A binder for this site faced a problem of mixed chemistry. The surface was mostly loop, with acidic and basic side chains, exposed backbone groups and a few hydrophobic residues lying close together. Covering the greasy parts meant displacing water from their polar neighbours, which then needed new partners.

The target was a C2 Aida-type domain-containing protein from the mussel Mytilus galloprovincialis: MYYRTQHSSDNEDDRQEKVKGSLLPKPVSYGGLPMLTIRVEKIGLKDAVSYIDPVITVSVKDASGSDMTAPQDTPIAMNKEGSYLIYNVDVFVQKCIDSLPLGFAIFFELKHYKPKKKDVSTKCWAFMEKDEIKEGQAALELYKKPTDFKRKKLNLLTVKPLYLHVKLLINI

The starting design was a helical minibinder of 69 residues: DFAFLLSFLFTNSEKLSDEEVDFYFEFLRPILDEYENGDGSISDSQYDAGRDMLNRLIRLRRRRRRRRQ

Backbone model:
């Protein structure tokens, strides 16, 4: 694997960290409390190939937008099918569903590198509120930035049938 | 007439059934997509209003999902 061997700078180390993401391991649960796993399957975007180092940040926020757990980044998507960036990674929510306050939501932010800004930027976002969480497949609408963690300003990203596709598992 | 449809929806969206919400959402979608592609017959202001209506229908759909929980 040669892309790492060409560099020994801080930039190469930072690149390797972004490639891997920051997904957390499955938490230990012995008490029969319901634990949520989110398989982030794929995200549909107009001009999906145009995004550099596309990552989905998954966060769990209370009603005020405060983090309930550490946000998790997927690895960079390395595969594309049509308009879809393919992830197929499991995100383990680090707190049981019952310990999260009323009005919590799970947020998904597509982030990518913008060469003009020389920085990572959010392109779009999606969310699931507590009452929308159930086992099975879900296709989530994508909204224009900036992310509204209070969920009051929803402005659809695209009128095309392009979504964030996830699969939810609730394990006791 | 698209202007009439939008006026009807802005006046009556809260009264739509879940099936009607889904119908109008899917009815509006391709019309707005044609405008975005440069092929549509609607005006800039009709496009903006149509997007506002899609955003309203999404909010309504999500609010109703929460009530069914």
């Amino acid at each position: 694997m040669y892309y790492r061997t060409q560099h020994s700078s801080d930039n190469e180390d930072d690149r390797q960290e972004k490639v891997k993401g920051s997904l957390l391991p499955k938490p230990v649960s012995y008490g029969g409390l319901p634990m949520l796993t989110i398989r982030v399957e794929k995200i549909g975007l107009k001009d999906a190939v145009s995004y550099i180092d596309p990552v989905i940040t998954v966060s769990v926020k209370d009603a005020s937008g405060s983090d309930m757990t550490a946000p998790q980044d997927t690895p960079i998507a390395m595969n594309k099918e049509g308009s879809y960036l393919i992830y197929n990674v499991d995100v383990f929510v680090q707190k049981c569903i019952d310990s999260l306050p009323l009005g919590f939501a799970i947020f998904f932010e597509l982030k990518h590198y913008k060469p003009k800004k020389k920085d990572v930027s959010t392109k779009c976002w999606a969310f699931m509120e507590k009452d929308e969480i159930k086992e099975g497949q879900a296709a989530l609408e994508l909204y224009k930035k900036p992310t509204d963690f209070k969920r009051k300003k929803l402005n659809l990203l695209t009128v095309k049938p392009l979504y964030l596709h996830v699969k939810l598992l609730i394990n006791i | 007439d698209f202007a009439f449809l939008l006026s009807f929806l802005f006046t009556n969206s809260e009264k739509l059934s879940d099936e009607e919400v889904d119908f109008y959402f899917e009815f509006l979608r391709p019309i707005l997509d044609e405008y975005e592609n440069g092929d549509g017959s609607i005006s800039d202001s009709q496009y903006d209003a149509g997007r506002d209506m899609l955003n309203r229908l999404i909010r309504l759909r999500r609010r109703r999902r929460r009530r069914r929980q």

All structures and binding outcomes here were computed, and none was measured.

The starting binder used its second and third helices. From the second, Arg29, Leu32 and Asp33 gathered around the target's Val159 and Lys160. From the third, Leu54, Asn55 and Ile58 met the target's Leu156, while a run of arginines faced the target's Glu129, Asp131, Glu132 and Glu141. Each round edited the best design so far, called the baseline, and was judged against it.

The first round examined serine 13 to lysine together with isoleucine 58 to histidine. Predicted binding was enhanced. Position 13, in the first helix, made no lasting contact with the target before or after. On the third helix, Ile58 had rested against the target's Tyr143 and Leu156. His58 kept those contacts, reached Glu141 and hydrogen-bonded to Tyr143. An imidazole offers both a flat face and polar nitrogens, which plausibly suited this half-polar spot, although the edits were not tested separately. Both went into the new baseline.

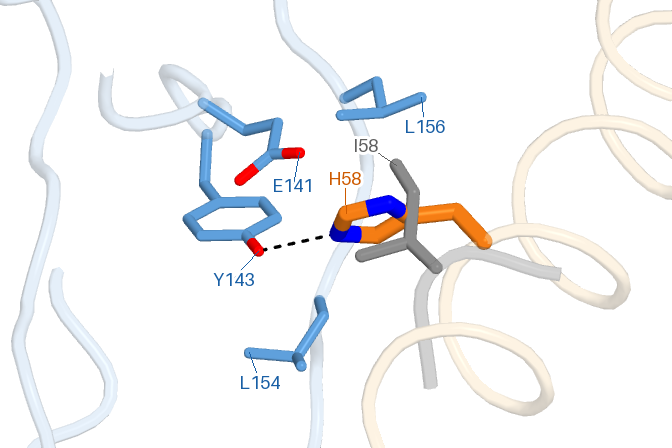
Isoleucine 58 to histidine, with the old side chain in gray, the new one in orange, and the target's Glu141, Tyr143, Leu154 and Leu156 in blue. Each close-up shows one of several predicted models, with close polar atoms joined by dashes; some don't hold up in repeat predictions, and the text doesn't count them.

The binder with aspartate 33 to valine, in round two, was a weaker predicted hit than the baseline. Asp33 had lain against the target's Val159 and Lys160 and formed a salt bridge with the lysine. Valine kept the touch but could not pair with the charge. The binder's Asn37 picked up a hydrogen bond to Lys160, apparently without making up for that loss and other shifts along the interface. Asp33 stayed.

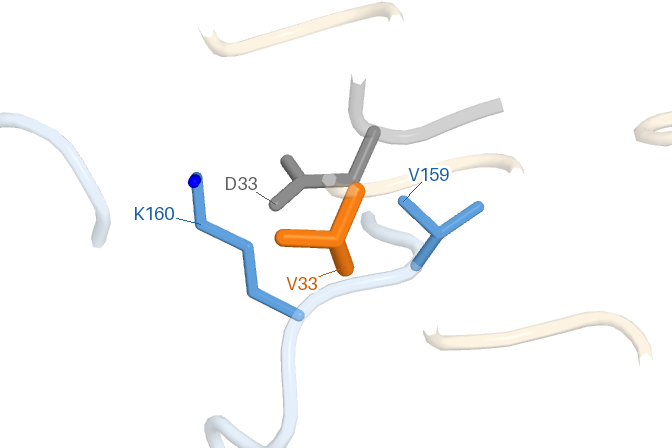
Aspartate 33 to valine beside the target's Val159 and Lys160.

When aspartate 33 to glutamate and arginine 62 to histidine were introduced in round three, the computed verdict was essentially no change. Glu33 touched the target's Lys160 but gave up the salt bridge and the contact with Val159. On the third helix, Arg62 had bonded to the target's Glu132, Tyr143 and Phe127 backbone. His62 instead leaned on Phe127, Arg151 and Leu154 and hydrogen-bonded to Glu129. Either both edits were tolerated or their effects cancelled, and neither was kept.

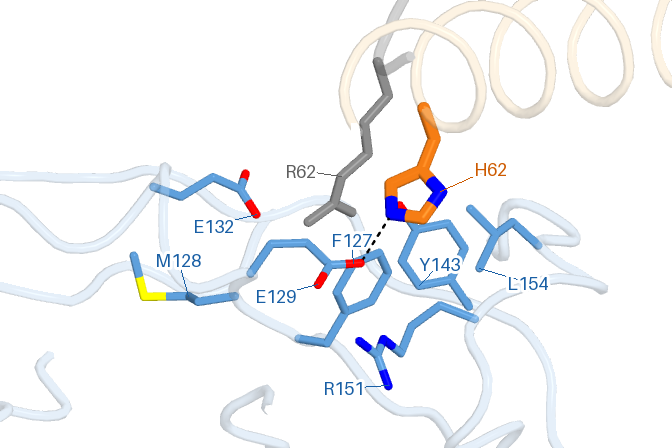
Arginine 62 to histidine among the target's Phe127, Glu129, Glu132, Tyr143, Arg151 and Leu154.

Round four paired phenylalanine 25 to tryptophan with aspartate 33 to glutamate, which seemed to hurt modelled binding. Trp25, on the second helix, touched the target's Leu156 as Phe25 had, and this time Glu33 held the salt bridge to Lys160. However, the binder's Leu54 lost contact with Leu156, and its Arg29 lost a hydrogen bond to the target's Tyr163. The larger indole may have disturbed its neighbours, but the glutamate could not be cleared of blame. The baseline stood.

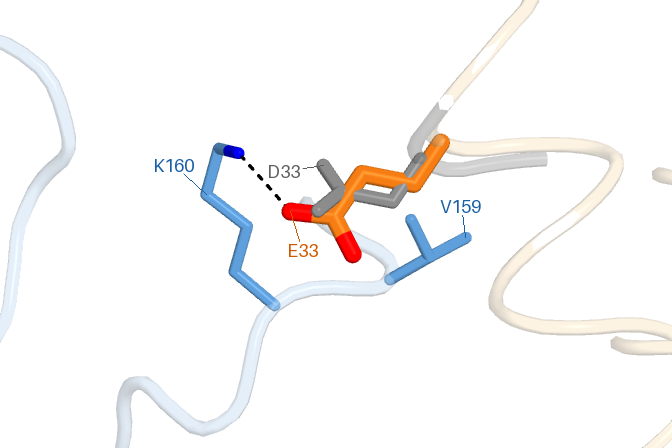
Aspartate 33 to glutamate next to the target's Val159 and Lys160.

As a result of histidine 58 to lysine and arginine 65 to histidine, in round five, predicted affinity was neither clearly gained nor lost. His58's contacts with the target's Glu141, Tyr143 and Leu156 disappeared, as did Arg65's salt bridge to Glu141, and neither replacement found a regular partner. The binder adopted a different pose, so the tie said little about what these positions needed in the original one. The edits were set aside.

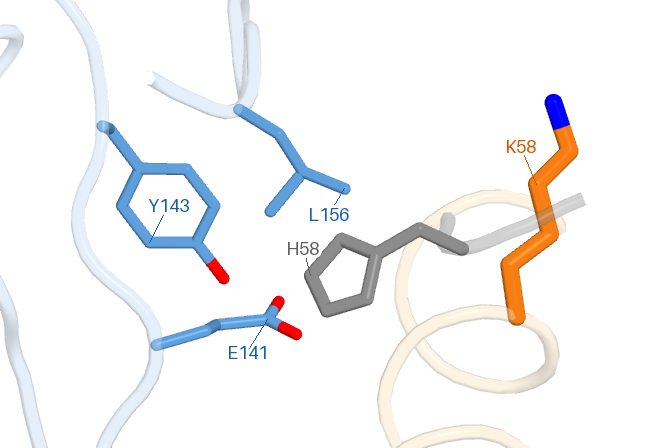
Histidine 58 to lysine, shown with the target's Glu141, Tyr143 and Leu156.

Round six looked at arginine 29 to glutamine with arginine 62 to histidine. Predicted binding was greatly diminished, and the binder could not be placed reliably. Arg29 had lain against the target's Val159 and hydrogen-bonded to Tyr163, whereas glutamine is shorter and uncharged. Since His62 had appeared in round three without such a collapse, suspicion fell on position 29, though the combination might have been responsible. Both arginines remained.

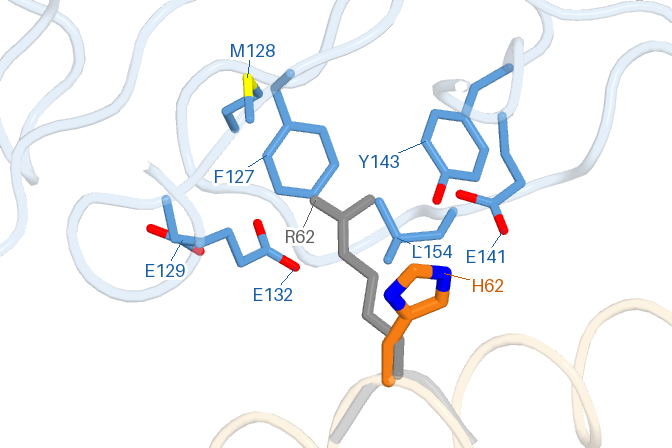
Arginine 62 to histidine, laid onto the baseline pose near the target's Phe127, Glu129, Glu132 and Tyr143.

In round seven, the binder with arginine 62 to valine came out as a stronger predicted hit than the baseline. Valine gave up the arginine's links to the target's Phe127, Glu132 and Tyr143 and simply sat against Leu154. Meanwhile the binder's Arg65 left Glu141 and engaged Glu129 and Asp131, and its Arg29 gained a salt bridge to Glu141. A compact hydrophobic group may have suited Leu154 while leaving the acids to other arginines. This design became the baseline.

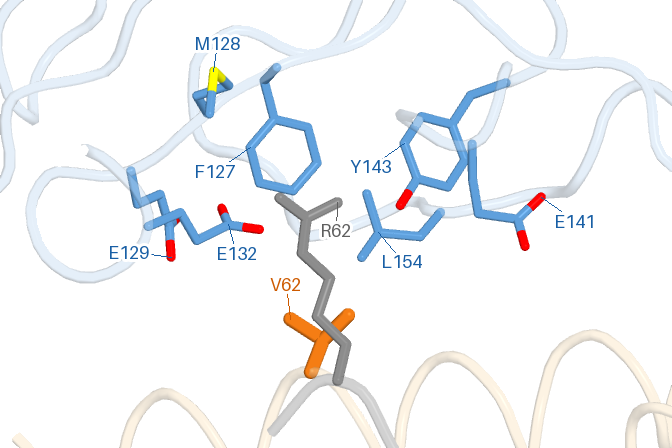
Arginine 62 to valine, with the target's Phe127, Glu132, Tyr143 and Leu154 nearby.

With arginine 65 to glutamate introduced in round eight, the computed verdict was severe impairment. In the new baseline Arg65, near the end of the third helix, formed salt bridges with the target's Glu129, Asp131 and Glu132. The variant had no dependable bound arrangement. Losing that attraction and pointing a carboxylate at an acidic cluster would both be expected to cost binding, so Arg65 was retained.

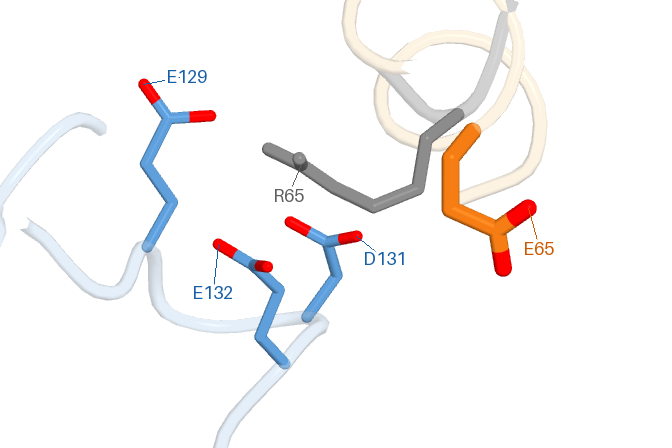
Arginine 65 to glutamate, overlaid on the baseline pose by the target's Glu129, Asp131 and Glu132.

Asparagine 55 to methionine, the edit in round nine, appeared to hurt predicted binding badly. Asn55 had touched the target's Asn155 and hydrogen-bonded to the backbone of Leu156. Methionine contacted both residues but lost the hydrogen bond, and the binder's Asp33 slipped off the target's Val159. The likely lesson was that exposed backbone needed a polar partner, even beside a leucine. The edit was dropped.

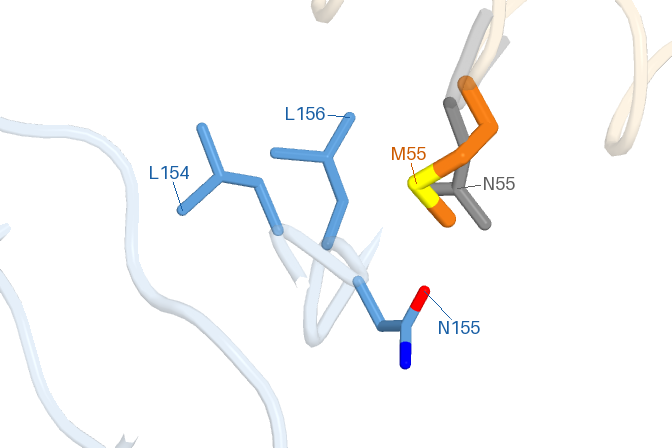
Asparagine 55 to methionine against the target's Leu154, Asn155 and Leu156.

Following arginine 29 to tryptophan and arginine 66 to asparagine in round ten, much of the predicted affinity was lost. No convincing complex emerged. Arg29 had paired with the target's Glu141 and hydrogen-bonded to Tyr163 and the backbone of Val159 and Lys160, a network that a rigid, neutral indole could hardly reproduce. Arg66 had bridged to the target's Glu129 and bonded to the Arg151 backbone. Either loss could have mattered, and the baseline was unchanged.

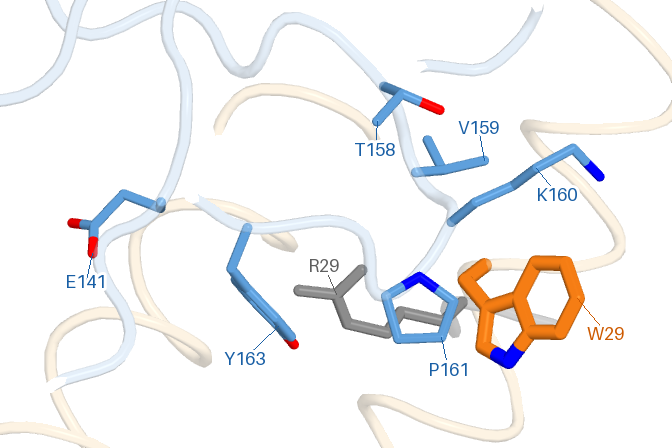
Arginine 29 to tryptophan near the target's Glu141, Val159, Lys160 and Tyr163.

Round eleven examined phenylalanine 25 to alanine with asparagine 55 to serine. Modelled binding was sharply diminished, and the binder's placement became uncertain. Both original residues had met the target's Leu156, Phe25 through its ring and Asn55 through the backbone hydrogen bond. Alanine removed the ring, and serine was perhaps too short to make the bond. Their separate costs were unknown, and neither was adopted.

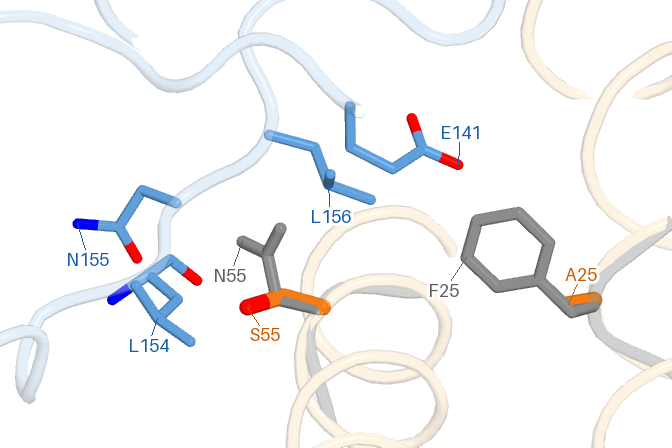
Asparagine 55 to serine and phenylalanine 25 to alanine, laid onto the baseline pose with the target's Glu141, Leu154, Asn155 and Leu156.

The binder with serine 17 to threonine and serine 45 to alanine, in round twelve, was a comparable predicted hit to the baseline. Position 17 sat in a loop and position 45 on the third helix, and neither engaged the target consistently in either form. Little effect was to be expected from such mild changes outside the interface. Both serines stayed.

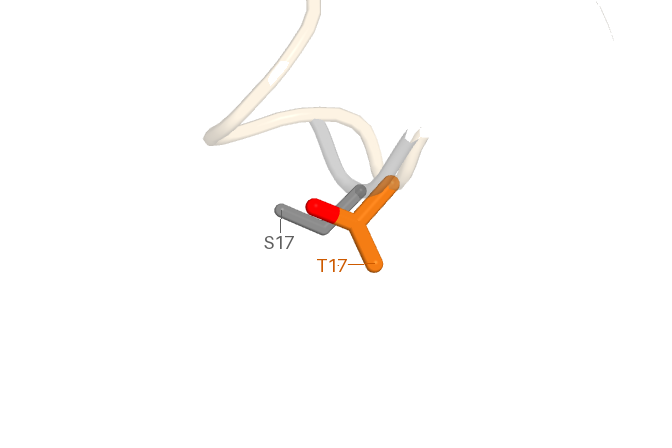
Serine 17 to threonine, with no target residue close enough to be drawn.

When arginine 65 to asparagine was introduced in round thirteen, the prediction was a large impairment. The salt bridges to the target's Glu129, Asp131 and Glu132 gave way to a complex too uncertain to read. Asparagine is neutral, so the repulsion suspected in round eight could not explain this result. Being polar was apparently not enough without arginine's charge and reach, and the edit was discarded.

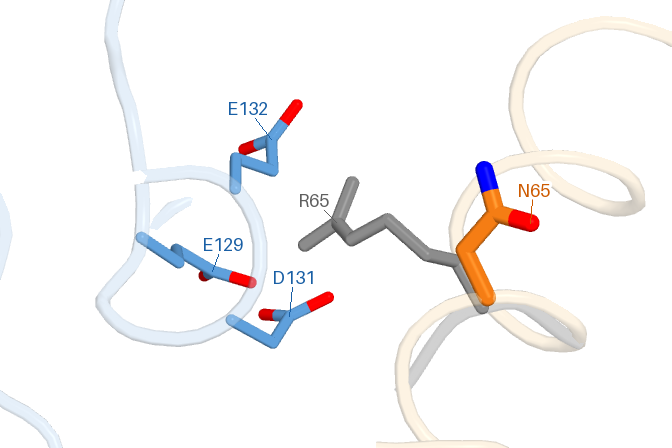
Arginine 65 to asparagine, superimposed on the baseline pose beside the target's Glu129, Asp131 and Glu132.

Histidine 58 to alanine, in round fourteen, seemed to hurt computed binding. Where the imidazole had covered the target's Glu141, Tyr143 and Leu156 and hydrogen-bonded to the tyrosine, the methyl group only grazed Tyr143 and Leu154. The binder's Glu26 also came close to the like-charged Glu141 of the target. This single edit supported a real role for His58 in this pose, without separating its bulk from its hydrogen bond. His58 was kept.

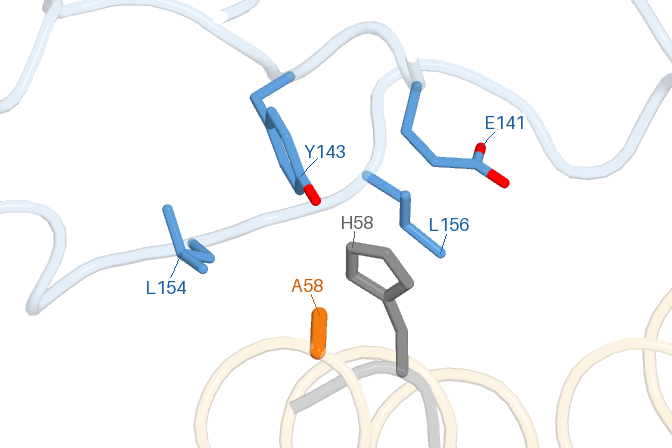
Histidine 58 to alanine facing the target's Glu141, Tyr143, Leu154 and Leu156.

As a result of asparagine 55 to histidine and arginine 59 to isoleucine in round fifteen, predicted affinity fell steeply. His55 merely brushed the target's Leu154 and Asn155, without the bond to the Leu156 backbone. Ile59 still touched Leu154 but lacked Arg59's hydrogen bonds to that residue's backbone and to Asn155. Further along, the binder's Arg65 lost its bridges to Glu129 and Asp131. The pair probably loosened the third helix's hold on this loop, and neither edit was carried forward.

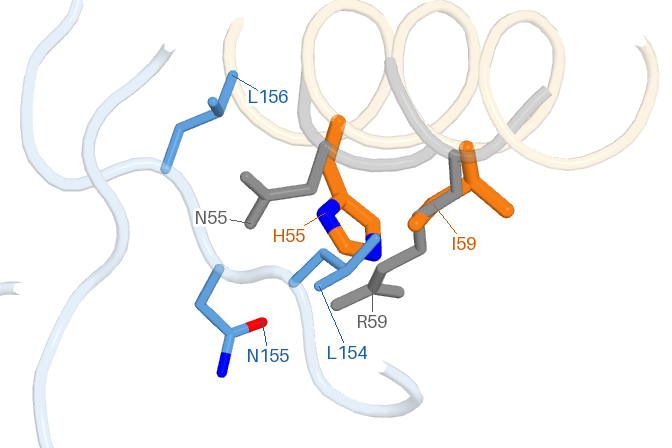
Asparagine 55 to histidine and arginine 59 to isoleucine along the target's Leu154, Asn155 and Leu156.

Round sixteen examined arginine 65 to alanine. Predicted binding was greatly diminished, with no trustworthy placement of the binder. Alanine is small and favors helices, so a clash or a weakened helix was an unlikely cause. The simplest reading was again the loss of a long cation among the target's Glu129, Asp131 and Glu132. The baseline held.

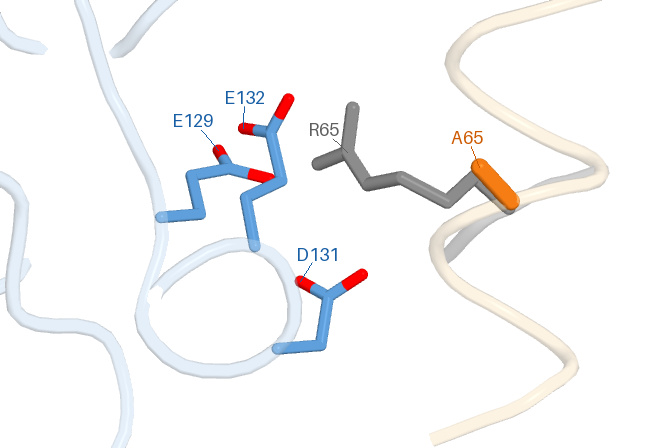
Arginine 65 to alanine, laid onto the baseline pose with the target's Glu129, Asp131 and Glu132.

The best design overall was the one from round seven, carrying serine 13 to lysine, isoleucine 58 to histidine and arginine 62 to valine. It was predicted to bind far better than the start, with a confidently modelled interface.

Its sequence was: DFAFLLSFLFTNKEKLSDEEVDFYFEFLRPILDEYENGDGSISDSQYDAGRDMLNRLHRLRVRRRRRRQ

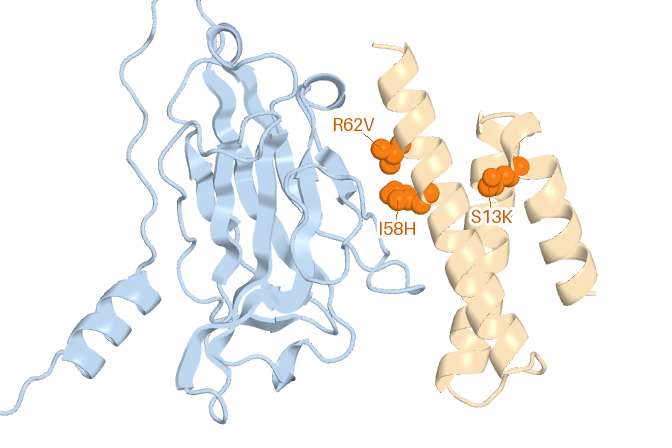
The final complex, with the target in pale blue, the binder in pale orange and the side chains that differ from the start as orange spheres.

The predictions favored a binder that answered each part of this surface in kind. In the final pose, the target's cluster of Glu129, Asp131 and Glu132 wanted arginine at binder position 65, which was dispensable only in an earlier variant that bound differently. The target's Asn155 and Leu156 backbone were best served by Asn55, and its Tyr143 by His58, which combined bulk with a hydrogen bond. A compact valine at 62 against the target's Leu154 was preferred to arginine, and Asp33 opposite Lys160 to valine. The binder's Phe25, Leu32 and Leu54 supplied hydrophobic cover for the target's Leu156 and Val159, while Arg29, Arg59 and Arg66 added polar links, although none of these was tested alone. The changes to avoid were acidic or short neutral residues at 65, a stripped-down side chain at 58, and replacements that gave up hydrogen bonds to the target's exposed loop backbone.